The site on the putative arsenical resistance operon repressor from Archaeoglobi posed a problem of mixed chemistry. Its mostly helical surface placed aliphatic and aromatic side chains among histidine, aspartate and lysine, so a binder had to cover nonpolar groups while leaving polar ones either paired or in water. All structures and binding effects described here were inferred by computation, and none was measured.

Target sequence: MSLEEWIKADSLEKADEYHKRYNYAVTNPVRRKILRMLDKGRSEEEIMQTLSLSKKQLDYHLKVLEAGFCIERVGERWVVTDAGKIVDKIRG

Starting minibinder, 66 residues: SELDDDLRRALKFALIYLKRFPHKMSEEDKRKIREIAEKSKGKLSDEEKERFIDILVKILRKMFNQ

Predicted structure:
Amino acid sequence: MSLEEWIKADSLEKADEYHKRYNYAVTNPVRRKILRMLDKGRSEEEIMQTLSLSKKQLDYHLKVLEAGFCIERVGERWVVTDAGKIVDKIRG
Amino acid sequence: SELDDDLRRALKFALIYLKRFPHKMSEEDKRKIREIAEKSKGKLSDEEKERFIDILVKILRKMFNQ
């Protein structure tokens, strides 16, 4: 789900759902740290070690971040979106 | 620049909320977003960019803290 889809939501229920997904994704401080590490180019292995996460836990968090419009899959890597990059300003 | 990127991101997000949740914003906050959007079509000093970012971020924080 991209930020562009959020902008084009076709009902108030969809817009509210997308806001809730975003808020859920970024309210967790572990996920905010994952975003910062991804945006700095850190590998998934580095993220797991730094935050003491198993592969399964990291994959769950990445799924939540993607559903919340914070990251997108580009080729074999995760790219932090504009919505993900602004998080420190609005949650910090 | 990072300042330009920060303003672009903040404005993009504020415009999304203006479009989808105008009923959750005060008239003053809606006016500020629209004014910043219009002024951002022209050239801005770094001081103006910093001020606009601060205004937009404060509005966005209200949307998430409610």

The binder initially engaged the target through helix 1, the following loop and helix 3. Its Arg8, Arg9 and Lys12 formed salt bridges with target Asp82, while its Val57, Leu60 and Arg61 lay against target Lys89 or Ile90. Each substitution was made on the running best and compared with it.

## Design 1: A10F

The A10F substitution in helix 1 increased predicted affinity. Binder Ala10 had only grazed target Ile86, whereas Phe10 lay against Ile86, Lys89 and Ile90. The ring probably filled space over these side chains, including the nonpolar stem of the lysine. Binder Arg9 also gained contact with target Ile86, although binder Asp6 lost its salt bridge to target Lys89. This design became the running best.

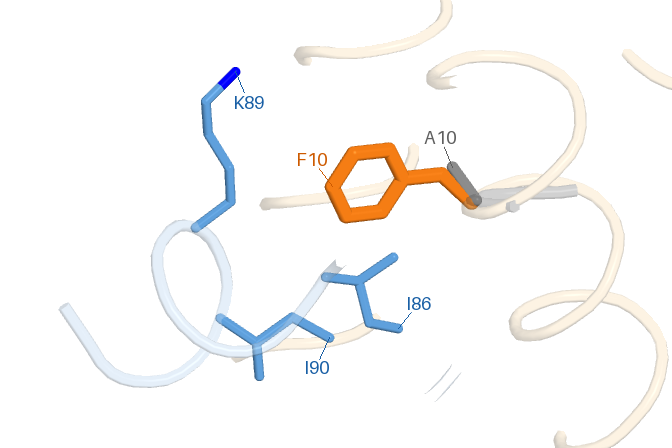
A10F beside target Ile86, Lys89 and Ile90, with the old side chain in gray, the new one in orange and target residues in blue. In every panel, a dashed line is a polar contact in that particular model; the text follows the consensus of the predictions, so the two can differ.

## Design 2: F64M

With F64M in helix 3, predicted affinity was essentially unchanged. Methionine kept the ring's contacts with target Tyr22, Asn23 and Ile90 but lost His19, and its backbone hydrogen bond went to Asn23 instead of Arg91. A flexible nonpolar chain appeared to be an adequate replacement without offering an advantage, and Phe64 was retained.

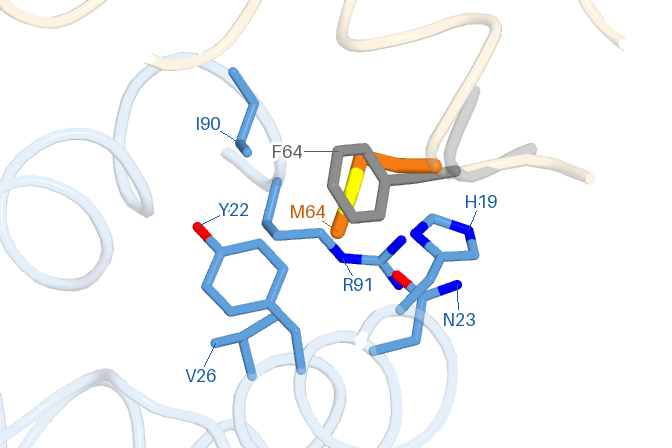
F64M with target His19, Tyr22, Asn23, Ile90 and Arg91.

## Design 3: F13M

Predicted affinity increased with F13M in helix 1. Binder Phe13 had touched target Leu3, Trp6, Asp82, Ala83 and Ile86, of which Met13 kept Trp6, Ala83 and Ile86. No new contact accounted for the gain, though a flexible chain may have fitted this largely nonpolar patch more comfortably than a rigid ring. Met13 was carried forward.

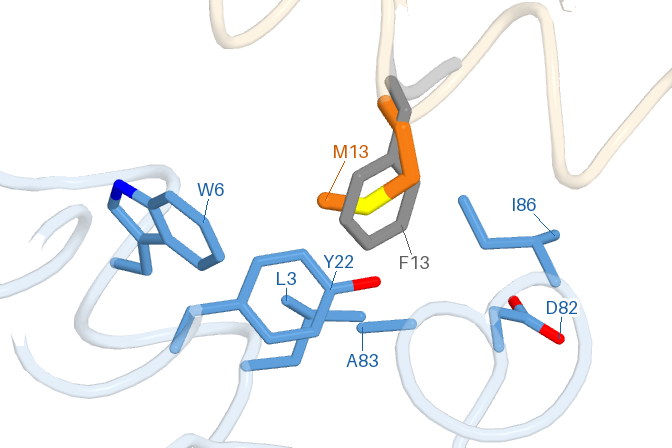
F13M among target Leu3, Trp6, Asp82, Ala83 and Ile86.

## Design 4: F21Y

F21Y, in the loop after helix 1, left predicted affinity about the same. Both rings rested on target Ala15, Asp16 and His19, and the tyrosine added a hydrogen bond to Asp16. That bond may have done little more than replace bonds to water. The running best kept Phe21.

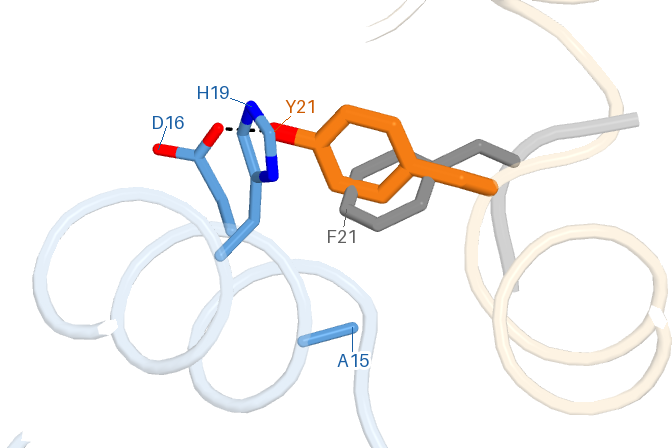
F21Y beside target Ala15, Asp16 and His19.

## Design 5: M63Y

Introducing M63Y into helix 3 decreased predicted affinity. Neither side chain did more than brush target His19, so the larger ring added no appreciable interface. Binder Phe64 meanwhile lost contact with that histidine, while binder Lys24 gained a salt bridge to target Asp16. The cost may have come indirectly, from disturbing the neighbouring ring. Met63 stayed.

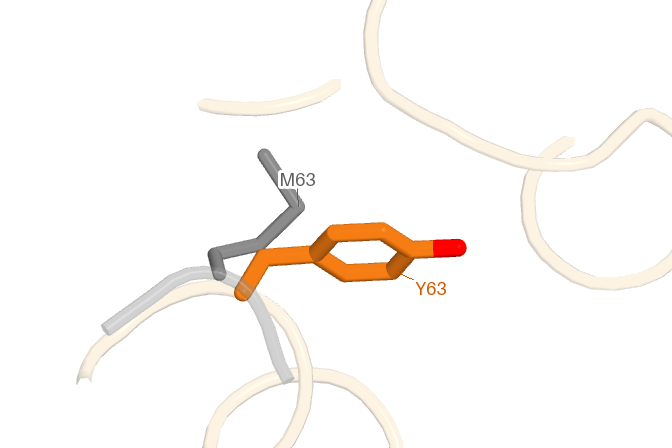
M63Y, with no target residue near enough to be drawn.

## Design 6: K19M

The helix 1 substitution K19M made no appreciable difference to predicted affinity. Lysine and methionine both sat at the fringe of target Ile7, which probably left little surface for a more hydrophobic residue to bury. Contacts appeared from binder Met13 to target Leu3 and from binder Lys24 to target Asp16, without evident benefit. Lys19 was kept.

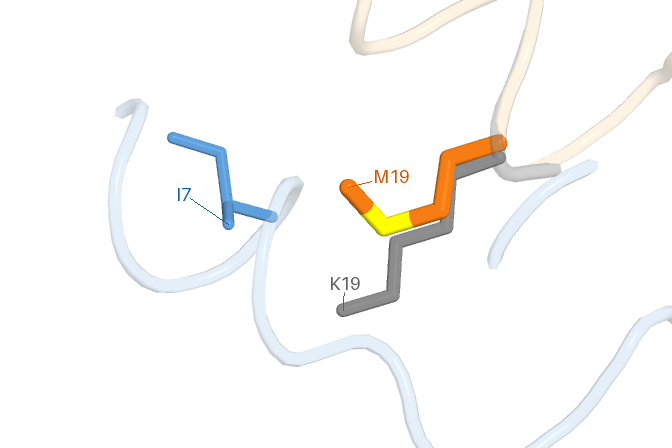
K19M near target Ile7.

## Design 7: I16L

I16L in helix 1 produced an increase in predicted affinity. Both isomers packed against target Trp6 and Ile7, so the contacts alone did not explain the result. Leucine branches farther from the backbone and generally suits a helix better, and either property could have helped. Leu16 entered the running best.

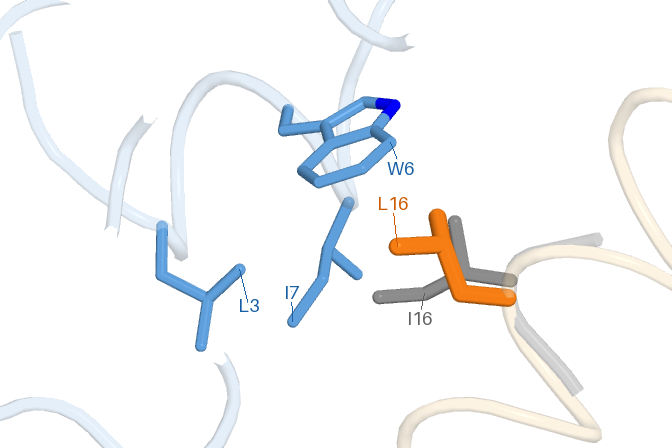
I16L with target Leu3, Trp6 and Ile7.

## Design 8: F64Q

Predicted affinity decreased sharply with F64Q in helix 3. Binder Phe64 had spanned target His19, Tyr22, Asn23, Ile90 and Arg91, but glutamine held only Ile90. A polar amide was probably a poor cover for this partly aromatic surface. New contacts from binder Lys12 and Lys24 did not compensate, and the substitution was discarded.

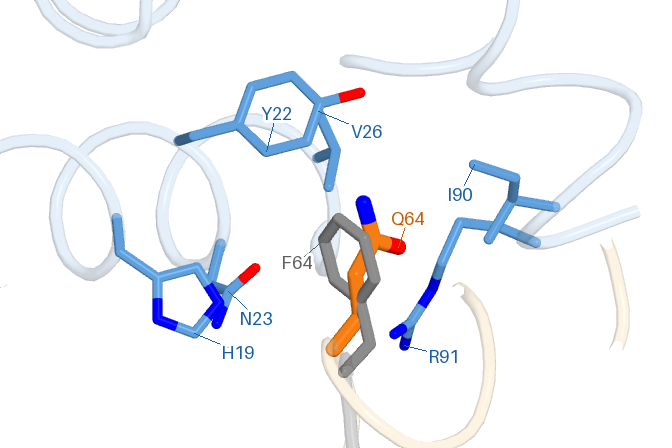
F64Q among target His19, Tyr22, Asn23, Ile90 and Arg91.

## Design 9: F64M

When F64M was repeated on the binder now carrying Met13 and Leu16, predicted affinity again held steady. Methionine gave up target His19 but preserved Tyr22, Asn23, Ile90 and Arg91. Its contrast with the similarly sized glutamine suggested that nonpolar character mattered more here than an aromatic ring. Phe64 remained in place.

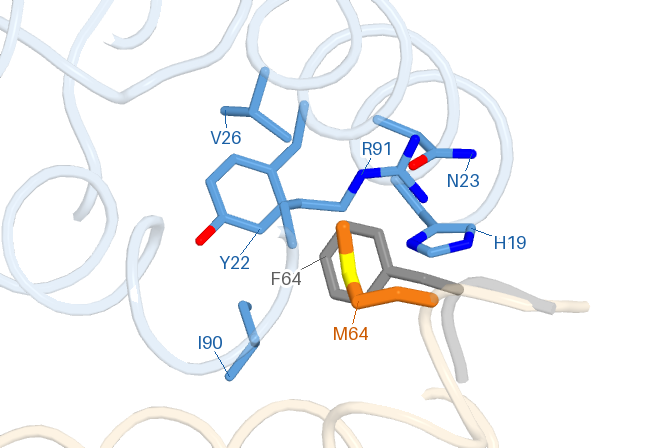
F64M beside target His19, Tyr22, Asn23, Ile90 and Arg91.

## Design 10: F21Y

The loop substitution F21Y, now made in the presence of Leu16, increased predicted affinity. Tyrosine kept the phenylalanine's contacts with target Ala15 and His19, left Asp16, and formed hydrogen bonds to Trp6 and the backbone of Ala15. Binder Arg20 lost its contact with target Ala15.

In design 4, the same residue had bonded to target Asp16 with no predicted gain. Only I16L separated the two sequences, so Leu16 may have allowed the hydroxyl to reach more useful partners. Tyr21 was carried forward.

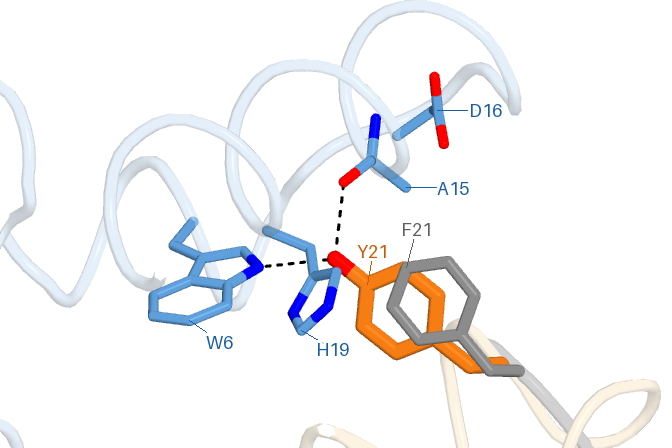
F21Y with target Trp6, Ala15, Asp16 and His19.

## Design 11: L16A

A large decrease in predicted affinity followed L16A in helix 1. Alanine still touched target Ile7 but no longer reached Trp6, which also lost its hydrogen bond with binder Tyr21. The leucine thus appeared both to cover the tryptophan and to support the polar contact nearby. Leu16 was retained.

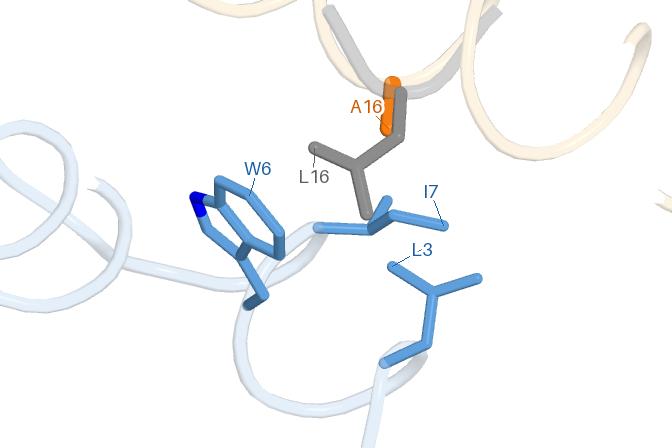
L16A beside target Leu3, Trp6 and Ile7.

## Design 12: R20F

R20F, at the end of helix 1, increased predicted affinity. Binder Arg20 had touched target Ala9 and hydrogen-bonded to the backbone of Ile7 and Ala9. Phenylalanine instead packed against Ile7, Ala9 and Ala15, a nonpolar patch that probably suited a ring better than a charged group. Binder Lys19 took up a hydrogen bond to the backbone of target Ile7, perhaps offsetting those lost. This design became the running best.

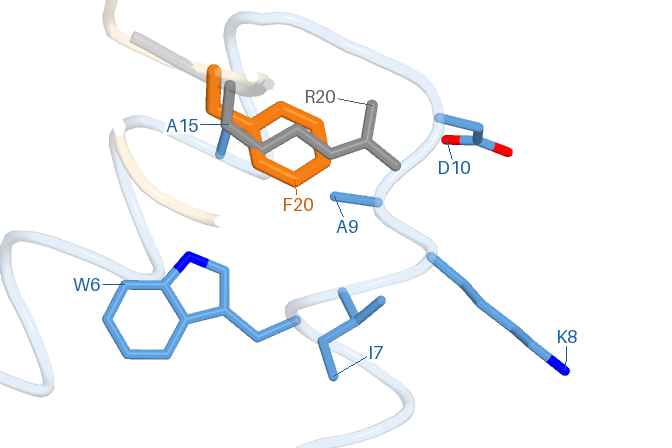
R20F among target Trp6, Ile7, Ala9 and Ala15.

## Design 13: L16V

With L16V in helix 1, predicted affinity decreased greatly. Valine still contacted target Trp6 and Ile7, and binder Lys12 shifted its packing from target Asp82 to Leu3, which offered little explanation for so large a loss. Being shorter than leucine and branched near the backbone like isoleucine, valine may have packed less closely. The running best kept Leu16.

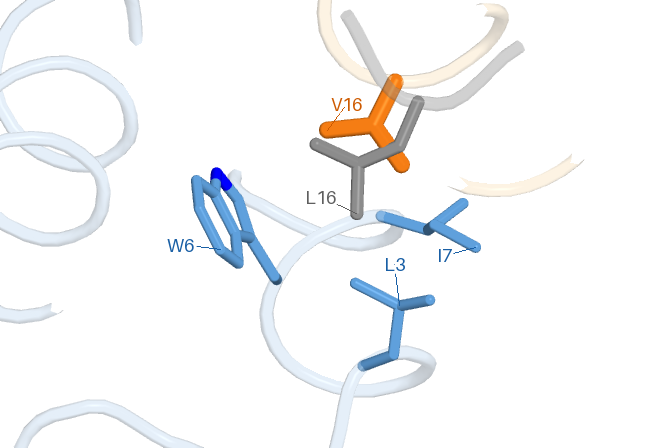
L16V with target Leu3, Trp6 and Ile7.

## Design 14: Y21W

The loop substitution Y21W caused a steep decrease in predicted affinity. Tryptophan stayed against target Ala15 and His19, but traded the hydrogen bonds to Trp6 and the Ala15 backbone for one to Asp16. Binder Tyr17 also lost contact with target Trp6, and binder Phe20 with target Ile7, suggesting that the bulkier ring displaced its neighbours. The design was set aside.

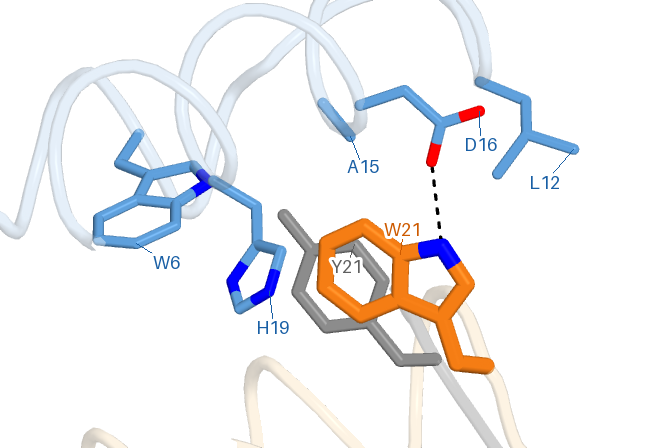
Y21W among target Trp6, Leu12, Ala15, Asp16 and His19.

## Design 15: Y17I

Predicted affinity decreased markedly with Y17I in helix 1. Binder Tyr17 had lain against target Trp6 and His19 and hydrogen-bonded to the histidine, whereas isoleucine made no persistent contact with the target. Binder Met13, Phe20 and Tyr21 also lost interactions, so the tyrosine may have helped seat this whole stretch. Tyr17 was kept.

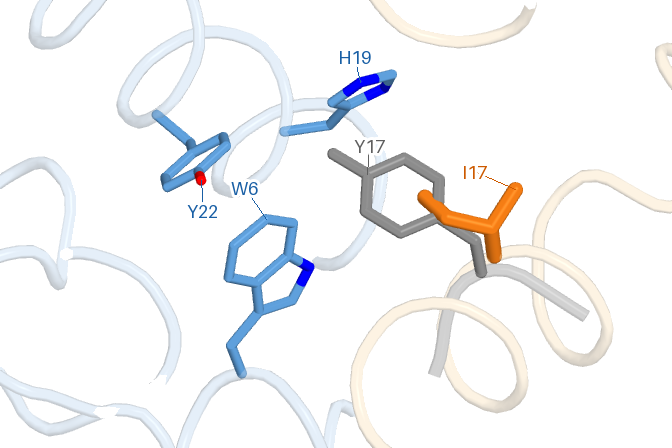
Y17I beside target Trp6, His19 and Tyr22.

## Design 16: Y17H

Y17H, at the same helix 1 position, strongly decreased predicted affinity. Histidine preserved the packing and hydrogen bond with target His19 but did not reach Trp6. The hydrogen bond was apparently insufficient without the larger ring's coverage, even with a new salt bridge from binder Lys12 to target Glu4. The substitution was not adopted.

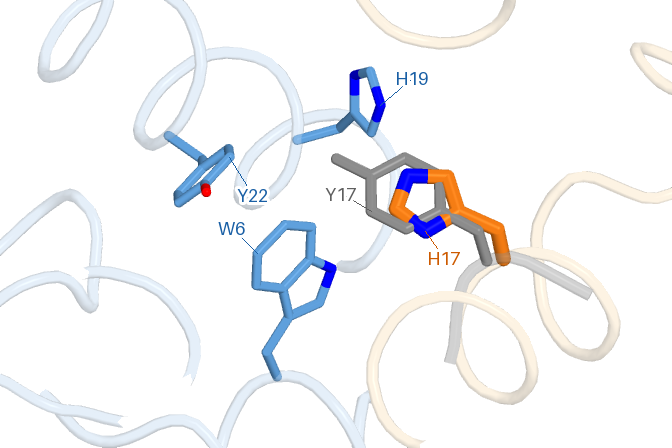
Y17H with target Trp6, His19 and Tyr22.

## Design 17: Y17M

For Y17M in helix 1, predicted affinity decreased, though less than with isoleucine or histidine. Methionine kept the contact with target Trp6 and lost both interactions with His19. This suggested that covering the tryptophan was the more important part of the tyrosine's role, although contacts elsewhere also shifted. Tyr17 stayed.

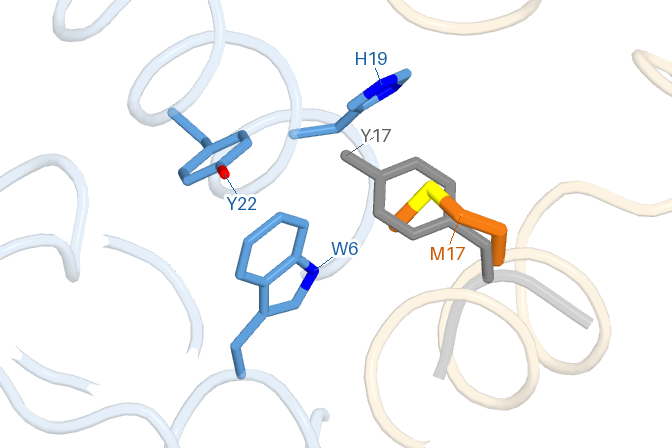
Y17M near target Trp6, His19 and Tyr22.

## The final design and the target's preferences

Design 12 was the best overall, combining A10F, F13M, I16L, R20F and F21Y. Its predicted affinity was far higher than that of the starting binder, and its interface was modelled with confidence.

Final sequence: SELDDDLRRFLKMALLYLKFYPHKMSEEDKRKIREIAEKSKGKLSDEEKERFIDILVKILRKMFNQ

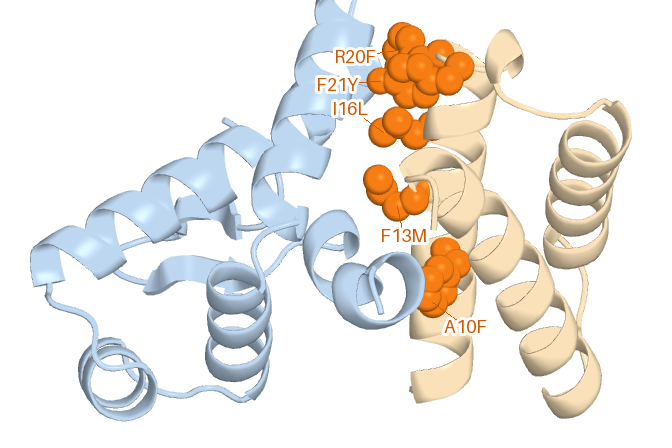
The whole final complex, with the target in pale blue, the binder in pale orange and side chains that differ from the start as orange spheres.

The predictions favored a largely nonpolar face on binder helix 1. It placed Phe10 over target Ile86 and Lys89, a flexible Met13 among target Trp6, Ala83 and Ile86, Leu16 against target Trp6 and Ile7, and Phe20 on target Ile7, Ala9 and Ala15. Tyrosines were preferred at binder positions 17 and 21, where they combined ring packing with hydrogen bonds around target Trp6 and His19. On helix 3, position 64 called for a sizeable nonpolar residue, either phenylalanine or methionine. The salt bridges to target Asp82 and the contacts of binder Val57, Leu60 and Arg61 persisted, but their contributions were not tested.

The predictions disfavored short or β-branched residues at binder position 16, replacements at 17 that gave up either target Trp6 or His19, tryptophan at 21, tyrosine at 63 and a polar amide at 64. Above all, they favored side chains that fitted closely around target Trp6, which binder positions 13, 16, 17 and 21 all engaged.